The target was a DUF6907 domain-containing protein from Actinomadura, and the sequence used may represent a single domain of it.

Target sequence: MNTITTRDGLQVTLQPCPTWCTTDHFDPGTYLHLEDGFHHLSEPVDILTTDISRIPDGEPTTVQMRLKAFTAPLNAAPGPTRVELALLDNEDAAVELTPQLARRIAAALHALGERAER

Its binding site combined several strands with neighbouring loops and a helical segment, and the binder was a nanobody (VHH).

Starting nanobody: QVQLQESGGGLVQAGGSLRLSCAASGRISDFDIMGWFRKAPGKEREFVAAIFLLDDYTYYADSVKGRFAFSRDNAKNTVYLQMNSLKPEDTAVYYCVAITFDRGSRLSDSAFSYWGQGTQVTVSS

Structure prediction before any mutation:
């Protein structure tokens, strides 16, 4: 367990990060809202699309995917791992998917991609 | 404005059971997570249990696994904590918490928590 000191001087012992977490939650200057909880984030997987219609200057849209888990306030273990799927545009819309939904979406995209080539 | 009201606390003998309730002033489906925390004398406030409200995934602190069970009743906007095989070390003020993720931030690593006023559980040896 890792112990950090909050901005208000409170000592808090946190559960270890998931192995895939790339966020440094133990940097005292970075994460000061432990009472409300926080997310762990993996390194993203970025896929550049050919869609230039969503950004006015004609730049392609990026699909960003990453693992995400939430640690409830204080001495909580991380909750279940989810997959975040986002479009990096002016709105930065994102959804959180269970592993099962992420796998179903991947299968559907794969099947539609095959149909479109025919 | 979120208001949470805990109930069901009290005095119980070791090995006994209690069921805590937490009623929300609005729809509990509007939250991302609901949870229970506790504060014992001389100890820091600690996590007990939580539920992800979209898929009913529940998880527990190691100290209560197998003894405590989280459930909910959407019609009553209420979550419950069934506490079995209670031990003196479970004595604490138990707080209900509702949590919403901060969807206005692209970084999405922050959240907002709303806390009830707590209910006392005392387990005598």
């Amino acid at each position: 367990m890792n112990t950090i000191t909050t901005r208000d001087g409170l000592q808090v012992t946190l559960q270890p990060c998931p192995t895939w977490c790339t966020t440094d939650h133990f940097d005292p200057g970075t994460y000061l809202h432990l009472e409300d909880g926080f997310h762990h984030l993996s390194e993203p997987v970025d896929i550049l699309t050919t869609d230039i219609s969503r950004i006015p200057d004609g730049e392609p849209t990026t699909v960003q995917m990453r693992l995400k888990a939430f640690t409830a306030p204080l001495n909580a273990a991380p909750g279940p791992t989810r997959v975040e799927l986002a479009l990096l545009d002016n709105e930065d819309a994102a959804v959180e998917l269970t592993p099962q939904l992420a796998r179903r979406i991947a299968a559907a995209l794969h099947a539609l991609g095959e149909r479109a080539e025919r | 404005q979120v208001q949470l009201q805990e109930s069901g606390g009290g005095l119980v003998q070791a090995g006994g059971s209690l069921r805590l309730s937490c009623a929300a002033s609005g729809r509990i489906s509007d939250f991302d997570i609901m949870g229970w925390f506790r504060k014992a004398p001389g100890k820091e406030r600690e996590f007990v249990a939580a539920i992800f409200l979209l898929d009913d995934y529940t998880y527990y602190a190691d100290s209560v696994k197998g003894r405590f069970a989280f459930s909910r009743d959407n019609a009553k906007n209420t979550v419950y904590l069934q506490m079995n095989s209670l031990k003196p070390e479970d004595t604490a003020v138990y707080y209900c918490v509702a949590i919403t993720f901060d969807r206005g931030s692209r970084l999405s690593d922050s959240a907002f928590s709303y806390w009830g006023q707590g209910t006392q559980v005392t387990v005598s040896s």

Residues are numbered sequentially along each chain, without an antibody numbering scheme. All structures and binding outcomes here were predictions, with no experimental measurements behind them.

In the starting complex, the target's Phe70 was surrounded by the nanobody's Ile33 from CDR1 and Ile99, Phe101 and Ala111 from CDR3. CDR3 also reached target Asp36 and His39, CDR2 lay against Gly79, Pro80 and Arg82, and the framework covered the loop bearing Pro73 and Leu74. Each mutant was made from, and compared with, the best design so far, called the template.

The first mutant, Phe52→Glu with Phe112→Tyr, ranked about level with the template, which was retained. In CDR2, Glu52 still rested on target Pro80 and added a salt bridge to Arg82, perhaps offsetting the loss of the aromatic ring. In CDR3, either ring at position 112 only grazed target Asp36.

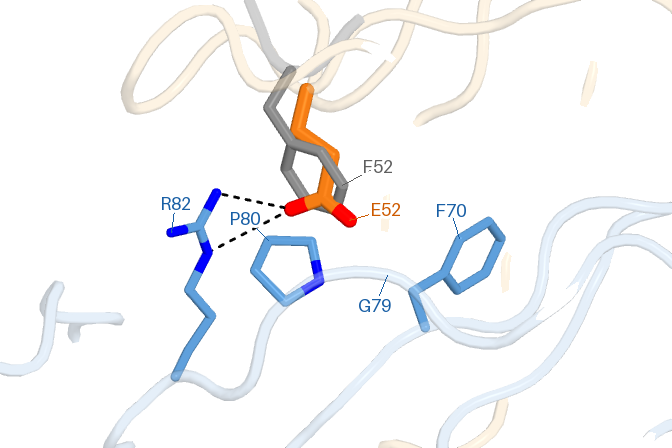
Phe52→Glu is shown with the old side chain in gray, the new one in orange, and target Phe70, Gly79, Pro80 and Arg82 in blue. Here and below, any dashes link polar atoms that lie close in one sampled model; some don't hold up in repeat predictions, and the text doesn't count them.

Phe112→Leu with Ser113→Arg was predicted to diminish binding. Ser113 of CDR3 had hydrogen-bonded to target Asp36, whereas the mutant could not be placed reliably on the target. Arginine complements aspartate in charge, but it may have been too long for a contact made at serine's short range. The leucine could also have contributed.

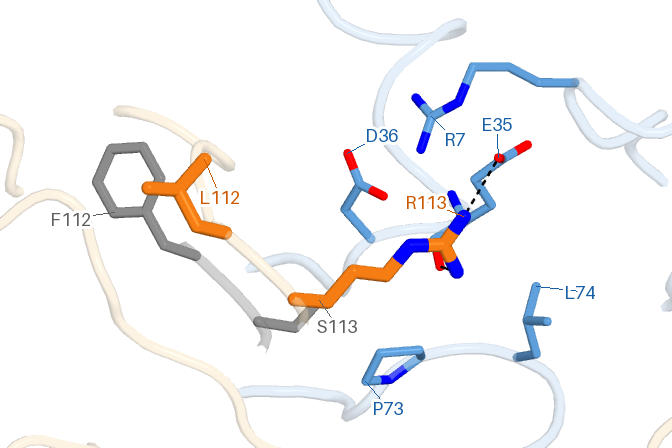
Ser113→Arg and Phe112→Leu are shown near target Glu35, Asp36, Pro73 and Leu74.

With Leu107→Met and Ala111→His, both in CDR3, predicted affinity was lower. Leu107 had only brushed target Leu41, while Ala111 had set its methyl group against Phe70. Histidine may have crowded that ring, although the mutant's position was too uncertain to show it.

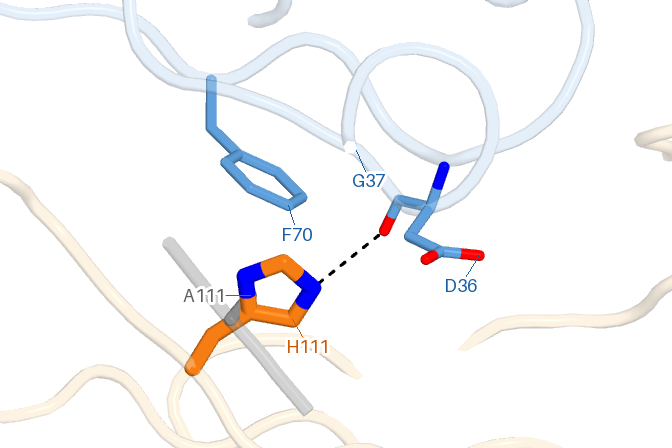
Ala111→His is shown beside target Asp36, Gly37 and Phe70.

The CDR3 pair Ile99→Arg and Asp109→Thr ranked worse. Ile99 had lain against target Phe70, and Asp109 had made a backbone-to-backbone hydrogen bond with His39. No dependable arrangement emerged for the mutant, and a charge introduced into the nonpolar cluster around Phe70 was one plausible cause.

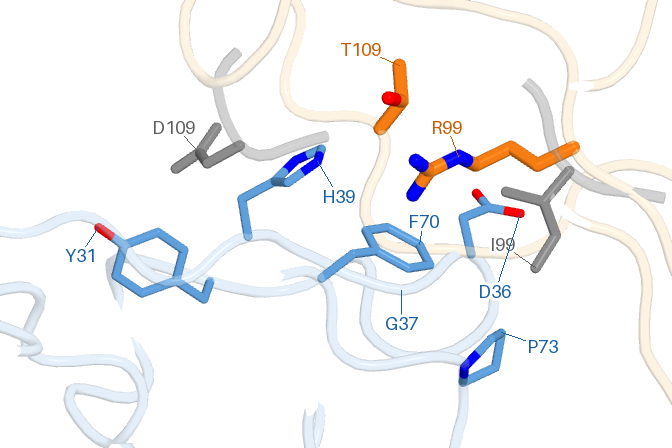
Ile99→Arg and Asp109→Thr are overlaid on the template's pose near target Asp36, His39, Phe70 and Pro73.

Asp109→Pro alone left predicted affinity essentially unchanged. Proline, which has no amide hydrogen to donate, lost the backbone bond to target His39 but pressed against both His39 and Leu41. Framework Arg45 also gained a salt bridge to target Asp8. Gains and losses apparently balanced, and the starting design remained the template.

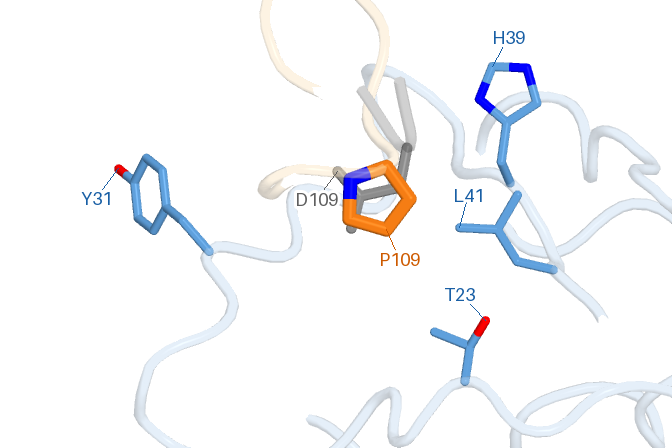
Asp109→Pro is shown with target Thr23, Tyr31, His39 and Leu41.

A mutant bearing Tyr57→Arg and Ser110→Thr was less likely to bind, by the model. Tyr57 of CDR2 had rested on target Pro80, a commonly favorable pairing of rings, while Ser110 of CDR3 had skimmed His33, Gly37 and His39. Losing the tyrosine may have mattered, but the new contacts could not be established.

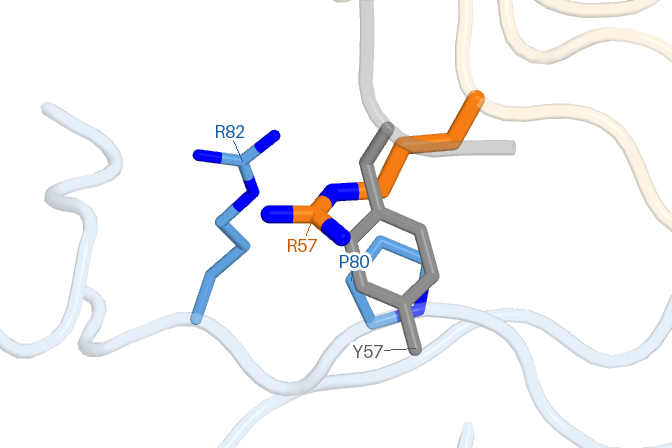
Tyr57→Arg is shown next to target Pro80 and Arg82.

Phe52→Asn with Ser110→His was expected to give a weaker binder. One mutation replaced the ring lying on target Pro80 with a small polar amide, and the other added bulk close to target Gly37. Either could have been responsible, and the model settled on no convincing complex.

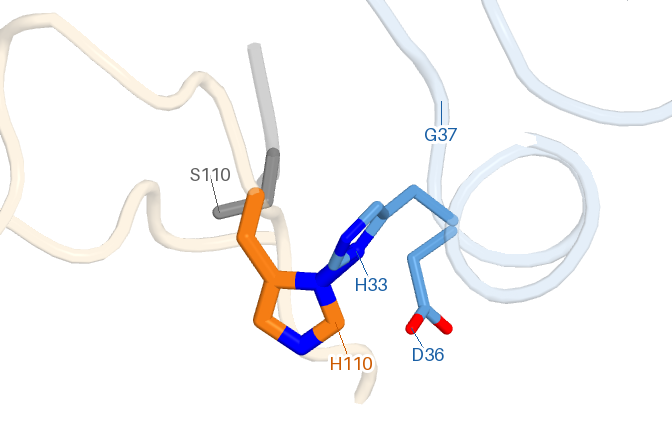
Ser110→His is shown among target His33, Asp36 and Gly37.

Tyr59→Glu with Ser108→Tyr was predicted to boost binding, and this mutant became the template. In CDR2, Tyr59 had leaned on target Gly79, whereas Glu59 hydrogen-bonded to Asn75, whose amide suits a carboxylate partner. In CDR3, Ser108 had scarcely reached target His39, and Tyr108 found no stable partner. The framework contacts shifted too: Phe37 gained target Leu74, Glu44 gained Leu10, Phe47 moved from Ala76 to Asn75, and Trp115 left Pro73. The contacts pointed toward Glu59, but neither mutation was tested alone.

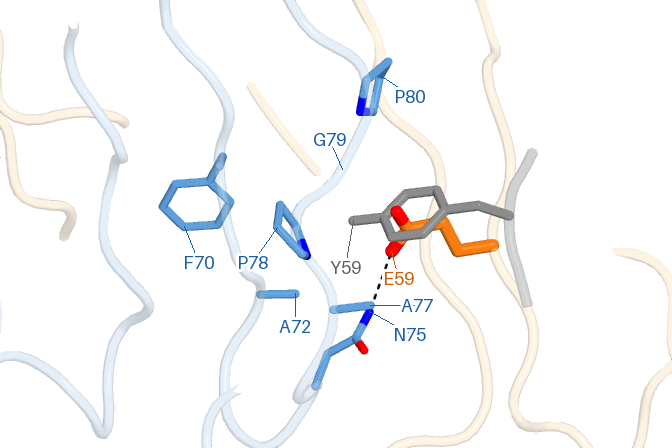
Tyr59→Glu is shown against the target loop containing Asn75, Ala77, Pro78, Gly79 and Pro80.

Combining Tyr57→Leu with Phe112→Leu made predicted affinity far lower. The rings that had met target Pro80 and grazed Asp36 were both gone, and the binding geometry became uncertain. Every mutant lacking Tyr57 or carrying Leu112 had fared poorly, whereas Tyr112 had been tolerated. This suggested a preference for aromatic side chains, at position 112 perhaps to support CDR3 itself.

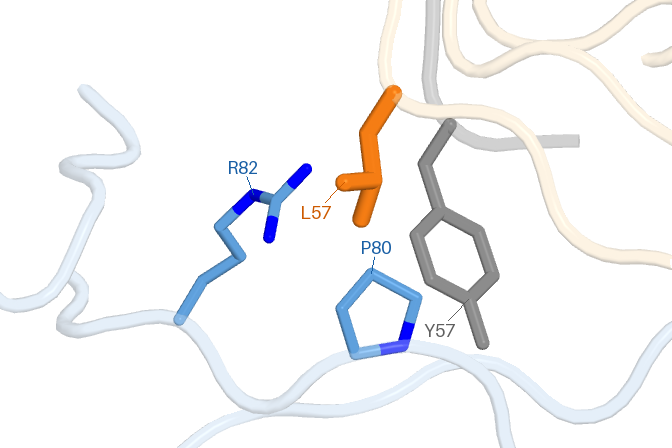
Tyr57→Leu is shown beside target Pro80 and Arg82.

The CDR2 mutations Asp55→Trp and Glu59→Asn together ranked far worse. Asp55 had formed a salt bridge with target Arg82 and touched Thr98, while Glu59 had bonded to Asn75. The mutant had no trustworthy placement, but tryptophan cannot form that salt bridge, and the shorter asparagine may have fallen short of Asn75.

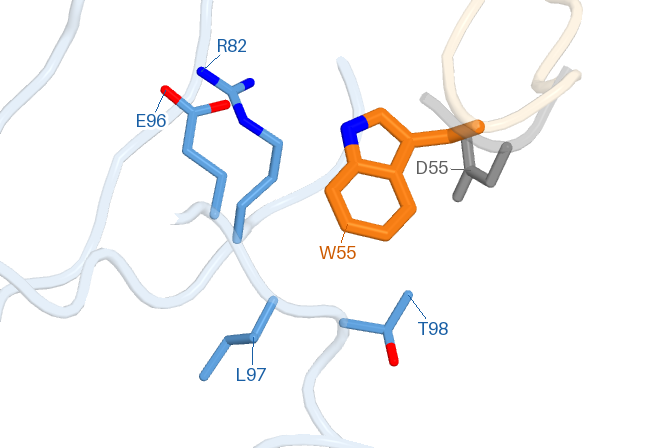
Asp55→Trp is shown with target Arg82, Glu96, Leu97 and Thr98.

Asp109→Pro, now made in the template containing Glu59 and Tyr108, gave higher predicted affinity and was carried forward. Here Asp109 had a backbone hydrogen bond to target His39 and a salt bridge to Lys68, but it also lay near the negatively charged Glu84. Proline gave up those bonds while staying against His39 and Leu41, and the neighbouring binder residue Tyr108 gained contact with target Thr30 and Asp27, hydrogen-bonding to the latter. Relief of repulsion or a stiffer loop may have helped. The same mutation had earlier been neutral, so its value depended on the surrounding sequence.

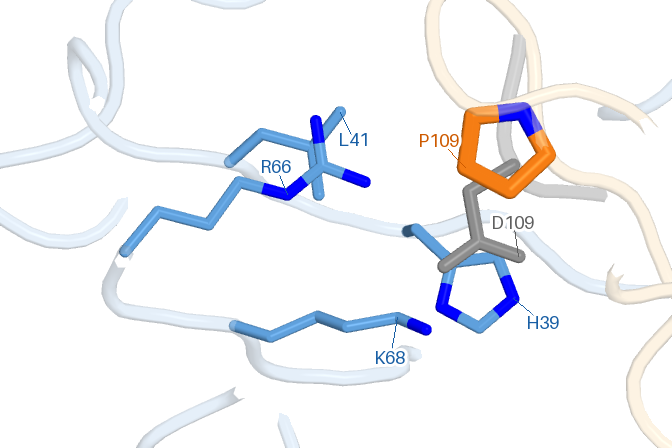
Asp109→Pro is shown near target His39, Leu41, Arg66 and Lys68.

With Ile99→Tyr and Arg106→Asn in CDR3, the nanobody was far less likely to bind, by the model. Ile99 had fitted against target Phe70 and Pro73. Arg106 had hydrogen-bonded to target Gln64 and Arg66, paired with Glu84 and lain on Leu88, despite sharing Arg66's positive charge. Asparagine probably could not span this network, and tyrosine may have been too bulky, though the mutant's contacts remained unresolved.

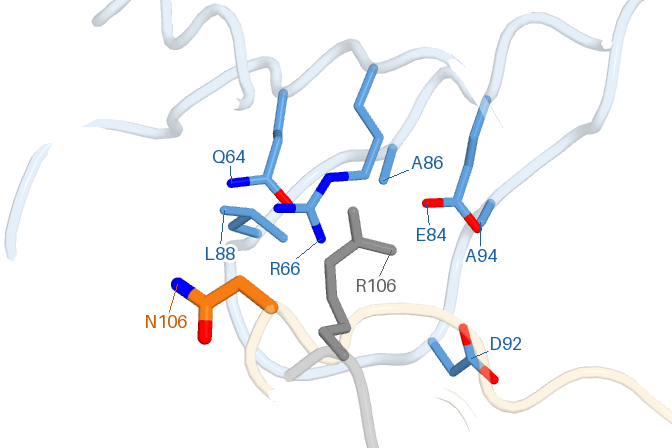
Arg106→Asn is shown facing target Gln64, Arg66, Glu84 and Leu88.

Ile33→Val with Phe52→Trp was expected to give a stronger binder, and both mutations entered the template. Val33 preserved the contact with target Phe70, while Trp52 kept Gly79 and Pro80 and reached Phe70 as well. The smaller valine may have made room for the larger indole ring, although their contributions were not separated. Binder Tyr108 lost its hold on target Asp27, suggesting that this contact was dispensable.

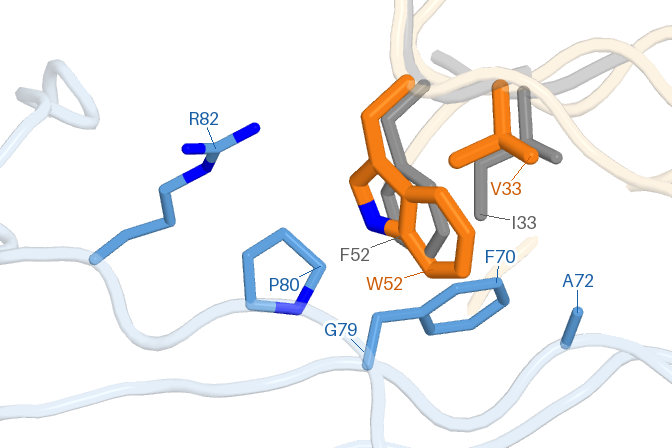
Phe52→Trp and Ile33→Val are shown around target Phe70, Gly79 and Pro80.

Leu54→Ser with Asp55→Pro was predicted to diminish binding. In CDR2, Leu54 had lain across target Arg82 and Thr98, whereas serine offered only a backbone hydrogen bond to Arg82. Pro55 touched both residues but lacked aspartate's salt bridge. Elsewhere, binder Glu59 and Phe47 lost target Asn75, and Phe101 lost Glu96, so the cost may have spread beyond the mutated pair.

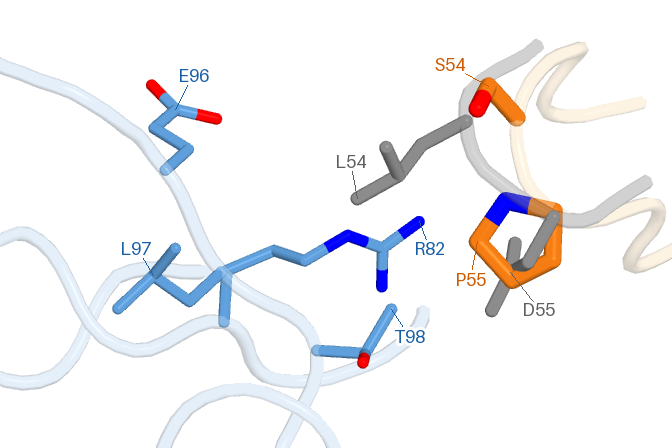
Leu54→Ser and Asp55→Pro are shown with target Arg82, Glu96, Leu97 and Thr98.

The mutant with Val33→Leu and Phe101→Leu ranked far worse. Both leucines still met target Phe70, and Leu101 kept His39 but no longer reached Glu96. Among other shifts, binder Leu54 lost target Arg82 and Asp55 lost Thr98, while Arg45 gained a salt bridge to Glu35. Side-chain shape may have mattered, but these modest contact changes did not explain so large a drop.

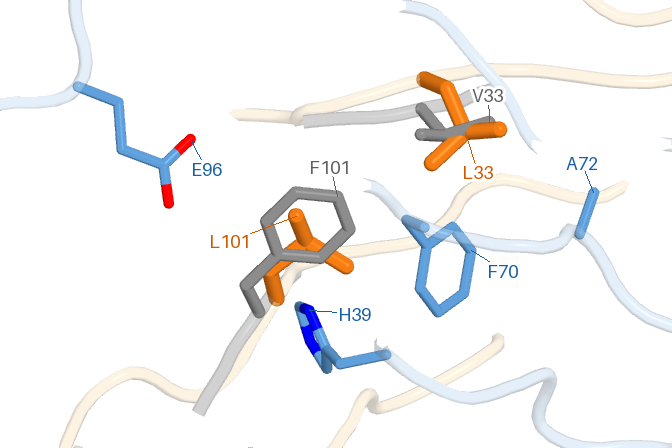
Phe101→Leu and Val33→Leu are shown beside target His39, Phe70, Ala72 and Glu96.

The best design overall carried Ile33→Val, Phe52→Trp, Tyr59→Glu, Ser108→Tyr and Asp109→Pro. It ranked far better than the starting nanobody, and its interface was predicted with moderate confidence.

Final nanobody: QVQLQESGGGLVQAGGSLRLSCAASGRISDFDVMGWFRKAPGKEREFVAAIWLLDDYTEYADSVKGRFAFSRDNAKNTVYLQMNSLKPEDTAVYYCVAITFDRGSRLYPSAFSYWGQGTQVTVSS

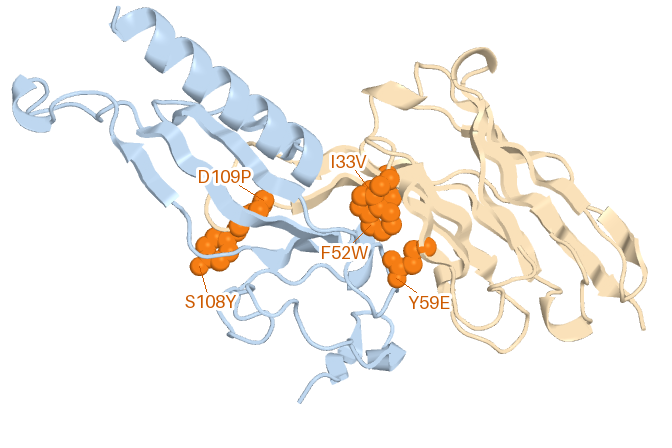
The whole final complex is shown with the target in pale blue, the binder in pale orange, and side chains that differ from the start as orange spheres.

The predictions favored a closely fitted nonpolar cluster around target Phe70, built from the binder's β-branched Val33 and Ile99, aromatic Trp52 and Phe101, and small Ala111. In CDR2, they favored an aromatic residue at 57 against target Pro80, a nonpolar residue at 54 and an acid at 55 against Arg82, and glutamate at 59 within reach of Asn75. In CDR3, the preferred combination was a long, basic Arg106 near target Gln64, Pro109 against His39 and Leu41 once Glu59 and Tyr108 were present, and small serines at 110 and 113 beside target His39 and Asp36. Framework Phe37 and Phe47 supplied aromatic cover for target Leu74.

Because most mutations came in pairs, the warnings for individual positions remained inferences. The predictions argued against adding bulk or charge at binder positions 99, 110, 111 and 113, removing the rings at 57, 101 and 112, shortening Arg106, or giving up the acid that faced target Arg82.